Minibinder design against a Ferrovibrio ArsR family regulator

The target is an ArsR family transcriptional regulator from Ferrovibrio, and the sequence used may be a single domain of it.

Target sequence: MSSFDQTIAEHRRLAILRVLTKAPGHSANCSLLTDATNHLGVAGTRDQVRGDMRWLSDQGLVTLEELRHLLVARITQAGVDVAGGLSRRDGVKKPSPADSL

Starting design, an 89-residue minibinder: MSRRERRRRIRRIIRALRRIFRRFMDNRESLTEDTAESFDLEDFAADDDSEEFEDQFSNLLSNFVYWFGSGNDNFSDYTSFLTEIFLAD

Predicted structure:
Amino acid sequence: MSSFDQTIAEHRRLAILRVLTKAPGHSANCSLLTDATNHLGVAGTRDQVRGDMRWLSDQGLVTLEELRHLLVARITQAGVDVAGGLSRRDGVKKPSPADSL
Amino acid sequence: MSRRERRRRIRRIIRALRRIFRRFMDNRESLTEDTAESFDLEDFAADDDSEEFEDQFSNLLSNFVYWFGSGNDNFSDYTSFLTEIFLAD
Repeated sequence: MSSFDQTIAEHRRLAILRVLTKAPGHSANCSLLTDATNHLGVAGTRDQVRGDMRWLSDQGLVTLEELRHLLVARITQAGVDVAGGLSRRDGVKKPSPADSL
Repeated sequence: MSRRERRRRIRRIIRALRRIFRRFMDNRESLTEDTAESFDLEDFAADDDSEEFEDQFSNLLSNFVYWFGSGNDNFSDYTSFLTEIFLAD
């Protein structure tokens, strides 16, 4: 993965966490997350979003469930803290005013 | 596609989800993707972009069914979320 691809992935991971913090029930499937992140200007295919969701789960920032053929993420408190900038995680872009939803 | 067209499509999807929500809440029926997919979506699609409407609706419908099936029933909160994500200026 190139340095540019890593930077985009870090931005996409933050976008995923921010969408999840605003979601009722703090959860969303990979299709909604892909649509939302691309709408917010962060490039990503569904496979890339699924990969980020798995990465976020490995870090304890979300939990995952697979329903039918869709991956669903639910944000954890650790994930909420990272999305809001109260804590940092290498691999997730630091929040800034330019990154607001 | 233009911002105005995307906004119009999202509003149509929200109307479709509201009709589905009301039907299943009023009748206490089990809402699943299979039962939700039985709705005639052509009434909600614009005549010039129906395939794009159906693709986006299918994606959002799957998330809505999960949200509702998790015990949630505050549709206002759900539409506020979609509005903030997809309809923000």

The site spans a helical face of the target, including Val19, Lys22, Ser31, Leu32, Asp35, Ala36, His39 and Arg46, and neighbouring strands carrying Asn29, Glu65, Leu67, Leu70, Val72 and Arg74. Loops contribute Ala23, Pro24, Arg68 and His69.

All structures and binding outcomes here are computed predictions, not measurements. Each round mutates the binder and compares the variant with the incumbent, the best design up to that point, beginning with the starting design.

Round 1. Y66G and F86I together are predicted to weaken affinity for the target. In the incumbent, Tyr66 on helix 3 lies against the target's Leu67 and Val72, while Phe86 on helix 4 covers the target's Asp35, Ala36 and His39. The variant cannot be placed reliably. Losing aromatic rings at separate parts of the site is a plausible cause, but neither mutation can be blamed individually.

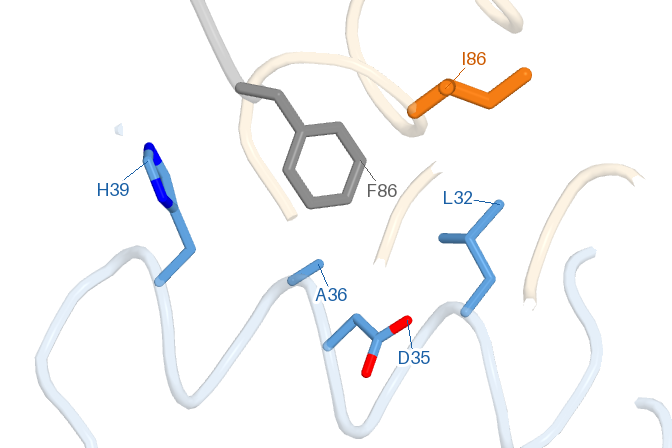
F86I overlaid on the incumbent's pose near the target's Leu32, Asp35, Ala36 and His39, with the old side chain gray, the new one orange and target residues blue. Only one of the repeated predictions is pictured each time, with dashes for its possible hydrogen bonds; the text follows the consensus of the predictions, so the two can differ.

Round 2. With S62N, predicted binding holds about steady, and the incumbent stays. Ser62 on helix 3 only grazes the target's Asn29 and Leu70, and asparagine does the same. One small polar side chain seems to serve as well as another at this margin.

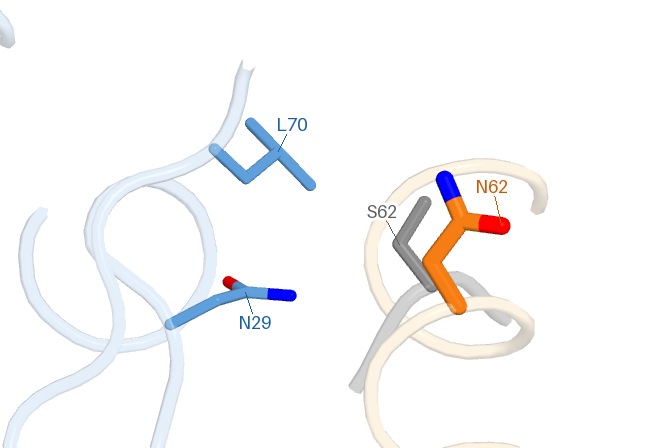
S62N beside the target's Asn29 and Leu70.

Round 3. The F81L variant is expected to lose affinity. Phe81 on helix 4 nestles among the target's Val19, Lys22, Ala23, Pro24 and Leu32, a largely nonpolar pocket. With leucine, no dependable binding mode emerges. Hydrophobicity alone appears insufficient, and the pocket probably needs the size or flat shape of the ring.

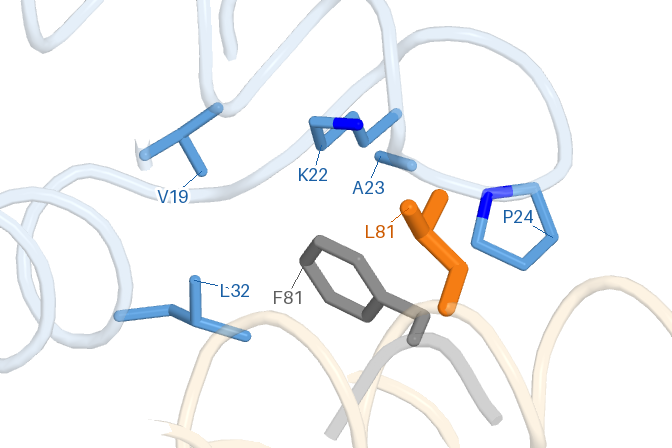
F81L overlaid on the incumbent's pose among the target's Val19, Lys22, Ala23, Pro24 and Leu32.

Round 4. Here N63F lowers predicted binding. Asn63 on helix 3 hydrogen-bonds to the backbone of the target's Asn29 and rests against that residue and Leu32. The variant's placement is uncertain. Phenylalanine cannot make the side-chain bond, and its bulk may also crowd a close approach to the target's strand.

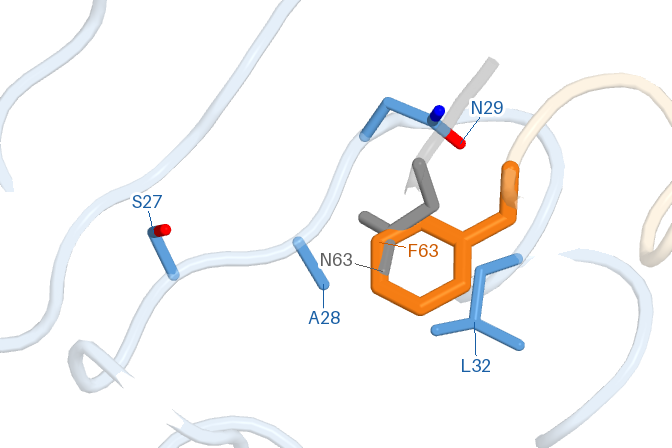
N63F near the target's Ser27, Ala28, Asn29 and Leu32.

Round 5. F86R weakens the modelled affinity. The binder's Phe86 lies across the target's Asp35, Ala36 and His39, and its backbone hydrogen-bonds to that histidine. Arginine could in principle pair with the aspartate, but the variant finds no convincing position. A flexible, charged chain is probably a poor substitute for a ring on this helical surface.

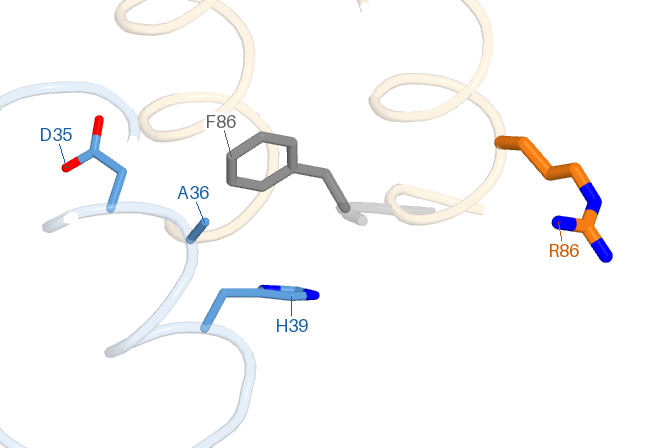
F86R overlaid on the incumbent's pose by the target's Asp35, Ala36 and His39.

Round 6. With W67Y, predicted binding weakens. Trp67 on helix 3 sits against the target's Pro24, and the tyrosine variant has no reliable fit. Proline rings associate well with aromatic faces, so the result suggests that the larger indole offers something tyrosine cannot, perhaps broader coverage.

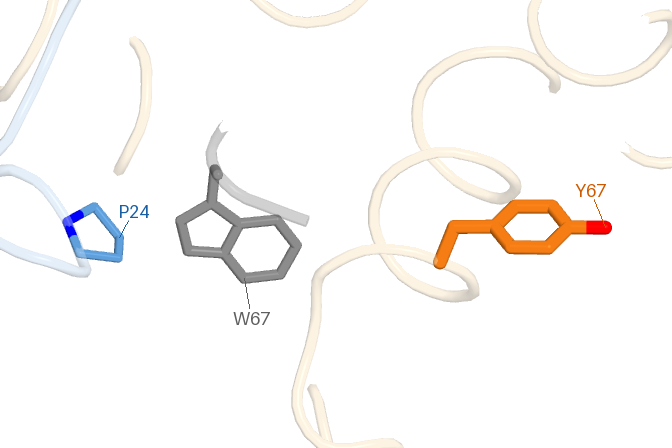
W67Y overlaid on the incumbent's pose next to the target's Pro24.

Round 7. The E84P variant is predicted to lose affinity. Glu84 on helix 4 lies along the target's Lys22 and forms a salt bridge with it. With proline, the complex becomes doubtful. The mutation removes the charge and may also distort the helix carrying the binder's Phe81 and Phe86, and these effects cannot be separated.

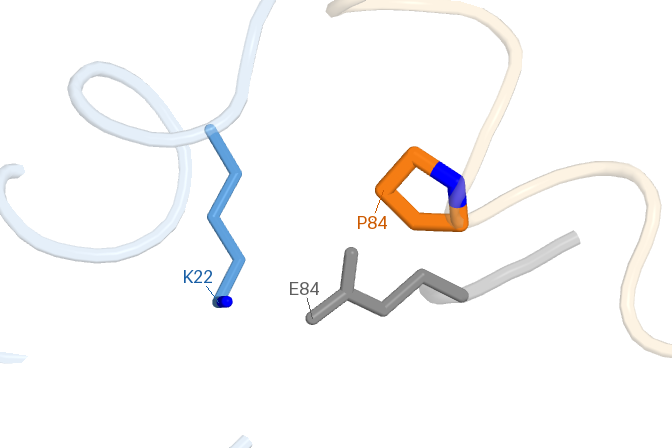
E84P overlaid on the incumbent's pose beside the target's Lys22.

Round 8. Here D77Y lowers computed binding. Asp77 on helix 4 only brushes the target's Pro24, so the contacts explain little about why the variant cannot be positioned with confidence. Aspartate often stabilizes the first turn of a helix, and it may have that kind of structural role here.

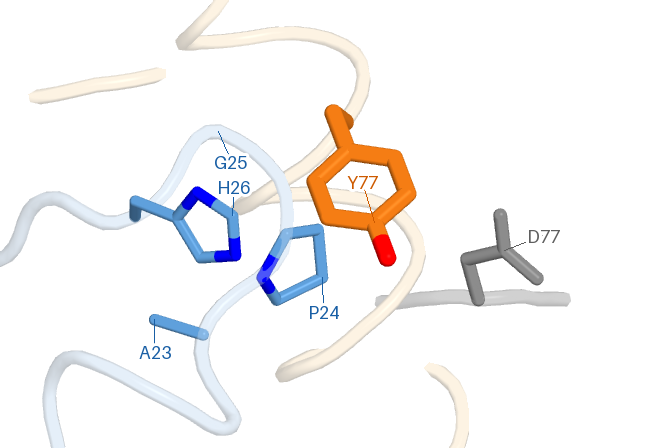
D77Y overlaid on the incumbent's pose near the target's Ala23, Pro24, Gly25 and His26.

Round 9. F86M is expected to weaken affinity. Methionine preserves the nonpolar character with which the binder's Phe86 meets the target's Asp35, Ala36 and His39, yet it yields no trustworthy complex. Taken with the arginine variant and the paired isoleucine variant, this points to a preference for the rigid aromatic ring.

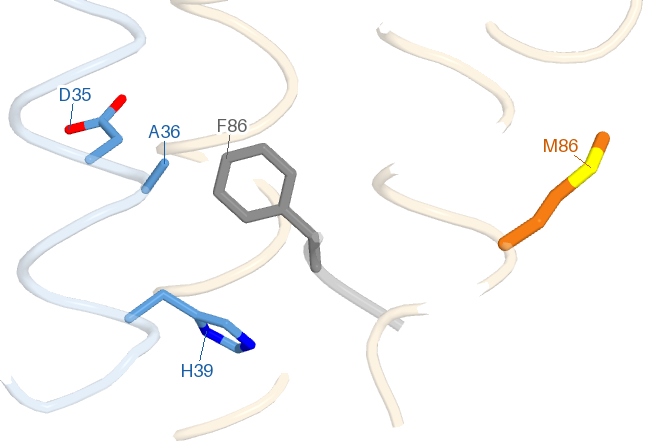
F86M overlaid on the incumbent's pose by the target's Asp35, Ala36 and His39.

Round 10. With F81D, modelled binding weakens. A short, charged side chain replaces the ring that fills the pocket between the target's Val19, Pro24 and Leu32, and the binder's placement becomes unreliable. As with leucine, lost filling is the likely problem, probably compounded by the cost of burying a carboxylate.

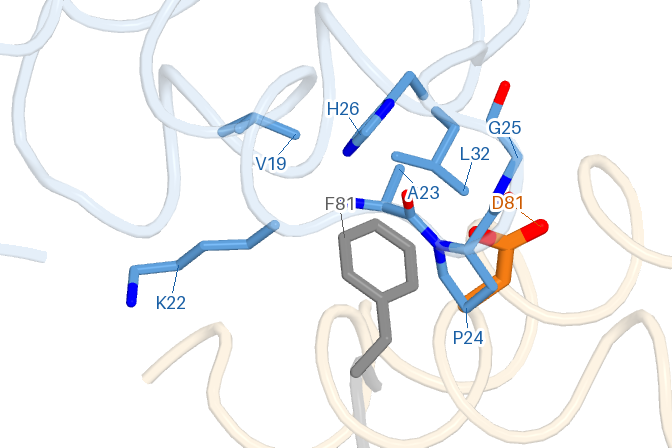
F81D overlaid on the incumbent's pose among the target's Val19, Lys22, Ala23, Pro24 and Leu32.

Round 11. The R6L variant is predicted to gain affinity and becomes the incumbent. Arg6 on helix 1 hardly reaches the target's His39, whereas leucine settles against it. The binder's Arg3 also gains a hydrogen bond to the backbone of His39, while the backbone of the binder's Ile85 loses its bond to that residue. A compact nonpolar side chain may suit the histidine ring better and let helix 1 engage.

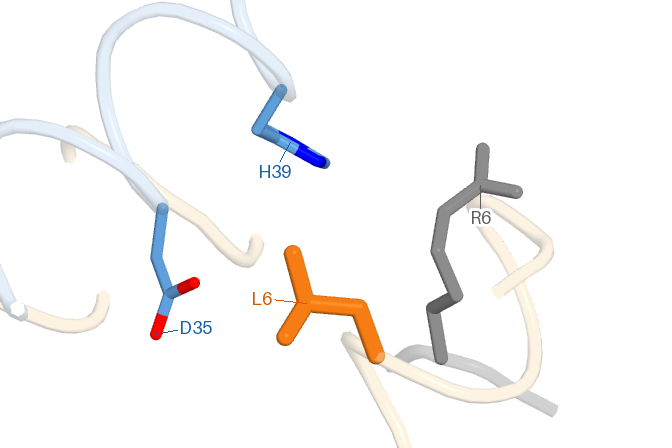
R6L near the target's Asp35 and His39.

Round 12. Here N59D raises predicted binding, and it is carried forward alongside R6L. Asn59 on helix 3 contacts the target's Ser31 and Leu70, hydrogen-bonds to the serine, and bonds through its own backbone to the target's Asn29. Aspartate keeps the packing and the backbone bond, but in this model trades the serine bond for a salt bridge with the target's Arg46. Adding a complementary charge with almost no change of shape probably explains the gain.

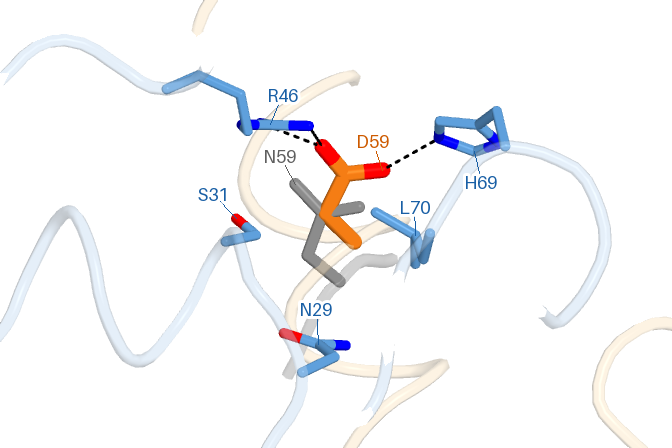
N59D among the target's Asn29, Ser31, Arg46, His69 and Leu70.

Round 13. L82F weakens predicted affinity. Position 82 on helix 4 only skims the target's Leu32 with either side chain. Elsewhere, the binder's Asn63 gains a hydrogen bond to the target's Asn29, and the binder's Trp67 gains a bond to the backbone of the target's Ser27 and contact with Leu32. The binder's Asp34 loses its salt bridge with the target's Arg68. These mixed shifts do not clearly explain the decline.

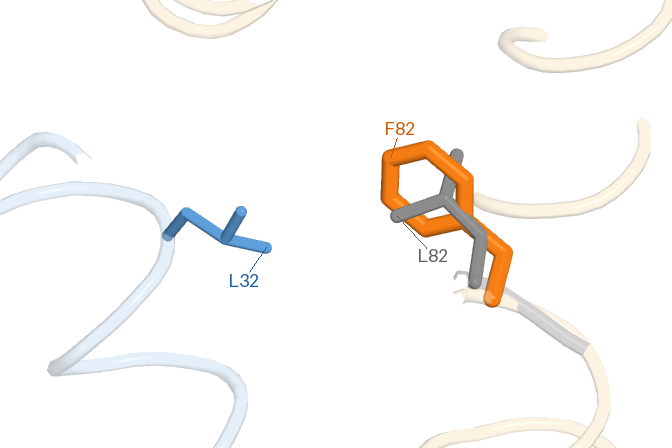
L82F next to the target's Leu32.

Round 14. With D34F and N63S, predicted binding weakens sharply. In the incumbent, Asp34 on helix 2 pairs with the target's Arg68, and Asn63 bonds to the backbone of the target's Asn29. The variant has no credible placement. Phenylalanine cannot form the salt bridge and serine may be too short for the hydrogen bond, but their separate costs are unknown.

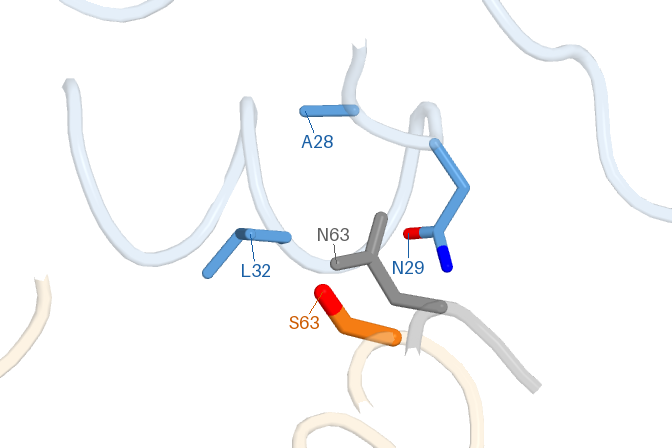
N63S near the target's Ala28, Asn29 and Leu32.

Round 15. The N63F variant, now built on the incumbent carrying R6L and N59D, is expected to lose a great deal of affinity. The binder's Asn63 still bonds to the backbone of the target's Asn29 and touches Leu32, and phenylalanine again leaves the complex unresolved. The gains elsewhere do not appear to make this position dispensable.

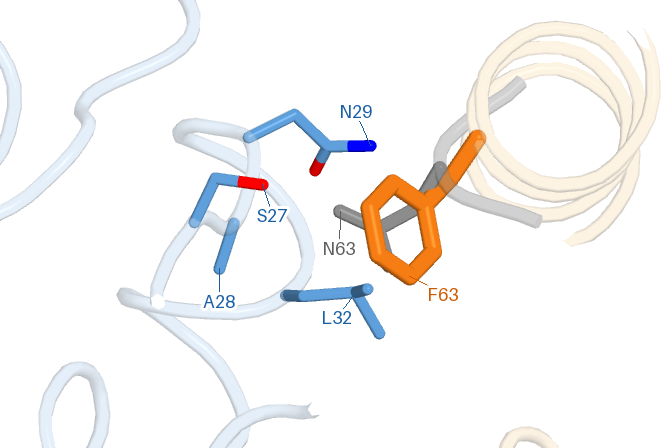
N63F beside the target's Ser27, Ala28, Asn29 and Leu32.

Round 16. Here F81E and I85N lower predicted binding by a wide margin. The binder's Phe81 occupies the pocket by the target's Val19 and Leu32, and Ile85, also on helix 4, contacts the target's Ala36 and Leu101. With both made polar, no reliable complex forms in the model. The result fits the earlier losses at position 81 but does not isolate the contribution of position 85.

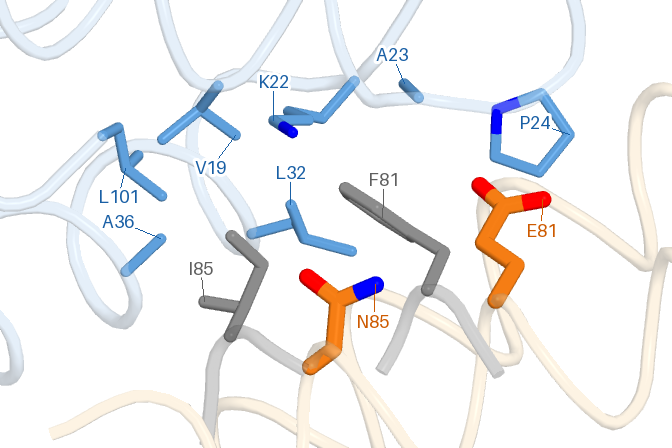
F81E and I85N overlaid on the incumbent's pose near the target's Val19, Lys22, Pro24, Leu32, Ala36 and Leu101.

Round 17. D77P greatly weakens the computed affinity. In this incumbent, Asp77 rests against the target's Pro24, while the variant's position is uncertain. Since both tyrosine and proline fare poorly, the aspartate may help shape this end of helix 4, although its modest target contact does not establish a cause.

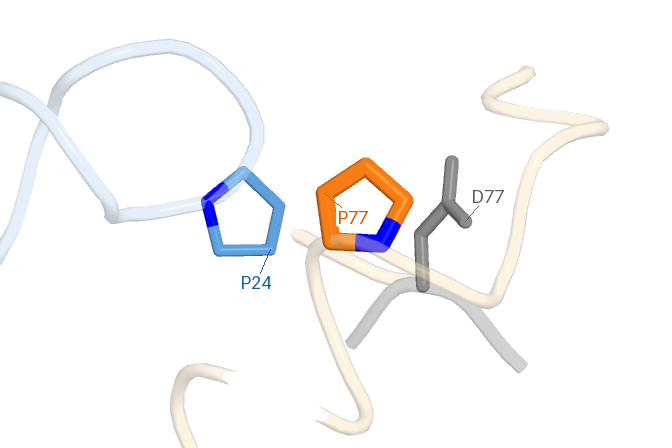
D77P beside the target's Pro24.

Round 18. With Q56F and L60Q, predicted binding improves, and both join the incumbent. On helix 3, Gln56 hydrogen-bonds to the target's Asp35 and Leu60 lies against the target's Leu32. Afterwards, Phe56 only grazes Asp35, and Gln60 only grazes Leu32 and Asp35. Direct contact diminishes, so it does not explain the gain, and neither mutation can be credited alone.

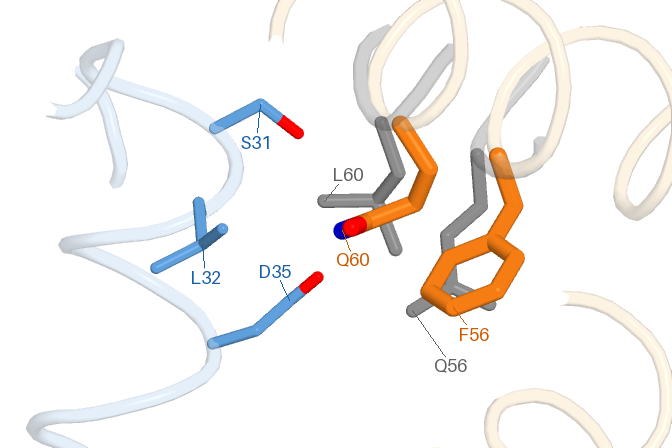
Q56F and L60Q near the target's Ser31, Leu32 and Asp35.

Round 19. The variant with S62I and N63F is predicted to lose much of the incumbent's affinity. On helix 3, Ile62 presses on the target's Leu67, which serine only brushed. Phe63 contacts the target's Ala28, Asn29 and Val72 but gives up the hydrogen bond to the Asn29 backbone. The binder's Phe56 gains contact with the target's Ser31 and Asp35, and its Asp59 with His69. However, the binder's Arg3 and Asp59 lose their bonds to the target's His39 and Asn29 respectively, and its Tyr66 leaves Val72. Extra packing seems not to repay the lost hydrogen bonds, consistent with N63F alone, though the share due to S62I is unknown.

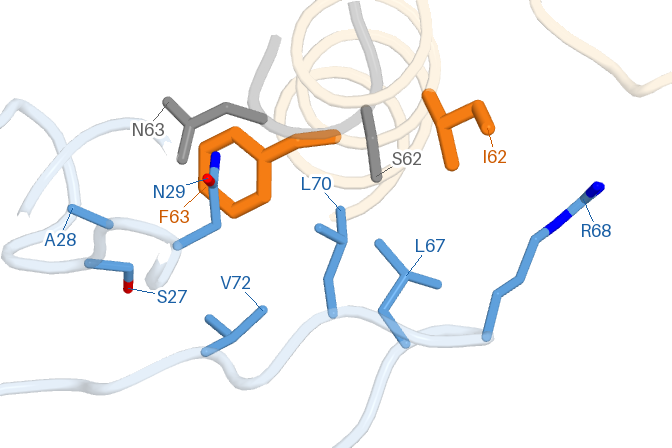
S62I and N63F near the target's Ala28, Asn29, Leu67, Leu70 and Val72.

The best design overall is the round 18 incumbent, carrying R6L, Q56F, N59D and L60Q. It is predicted to bind far better than the start, and its interface is modelled with confidence.

Final design: MSRRELRRRIRRIIRALRRIFRRFMDNRESLTEDTAESFDLEDFAADDDSEEFEDFFSDQLSNFVYWFGSGNDNFSDYTSFLTEIFLAD

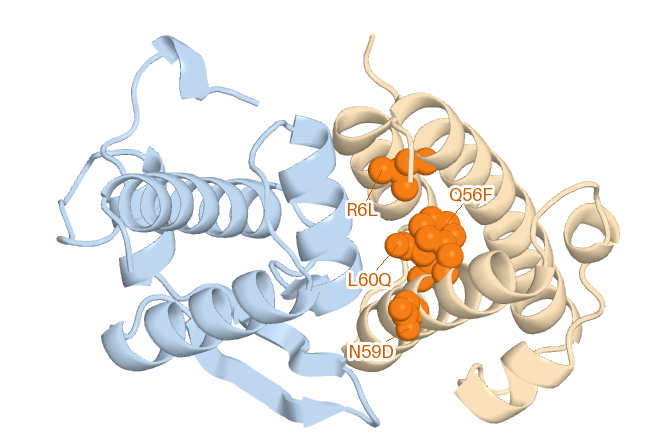
The final complex, with the target pale blue, the binder pale orange and side chains that differ from the start shown as orange spheres.

For this target, the predictions favor aromatic anchors on the binder: Phe81 in the pocket formed by the target's Val19, Lys22, Ala23, Pro24 and Leu32, Phe86 over its Asp35, Ala36 and His39, and Trp67 against its Pro24. Leucine at binder position 6 suits the target's His39. The binder's Tyr66, which covers the target's Leu67 and Val72 and finally hydrogen-bonds to its Glu65 and Arg74, also looks worth keeping, as does Ile85 against the target's Ala36. Both were changed only alongside other mutations.

Between and around these anchors, the predictions favor well-placed polar groups: asparagine at binder position 63 for the backbone of the target's Asn29, aspartate at 59 for its Arg46, and glutamate at 84 for its Lys22. Acidic residues on helix 2, Glu33 and Glu37 in the final model, complement the target's Arg68. Binder position 62 accepts serine or asparagine, while Phe56 and Gln60 are supported only as a pair.

The predictions argue against shrinking or charging the aromatic anchors, putting phenylalanine at binder positions 63 or 82, introducing proline at 77 or 84, and assuming that a light contact such as the binder's Asp77 is free to change.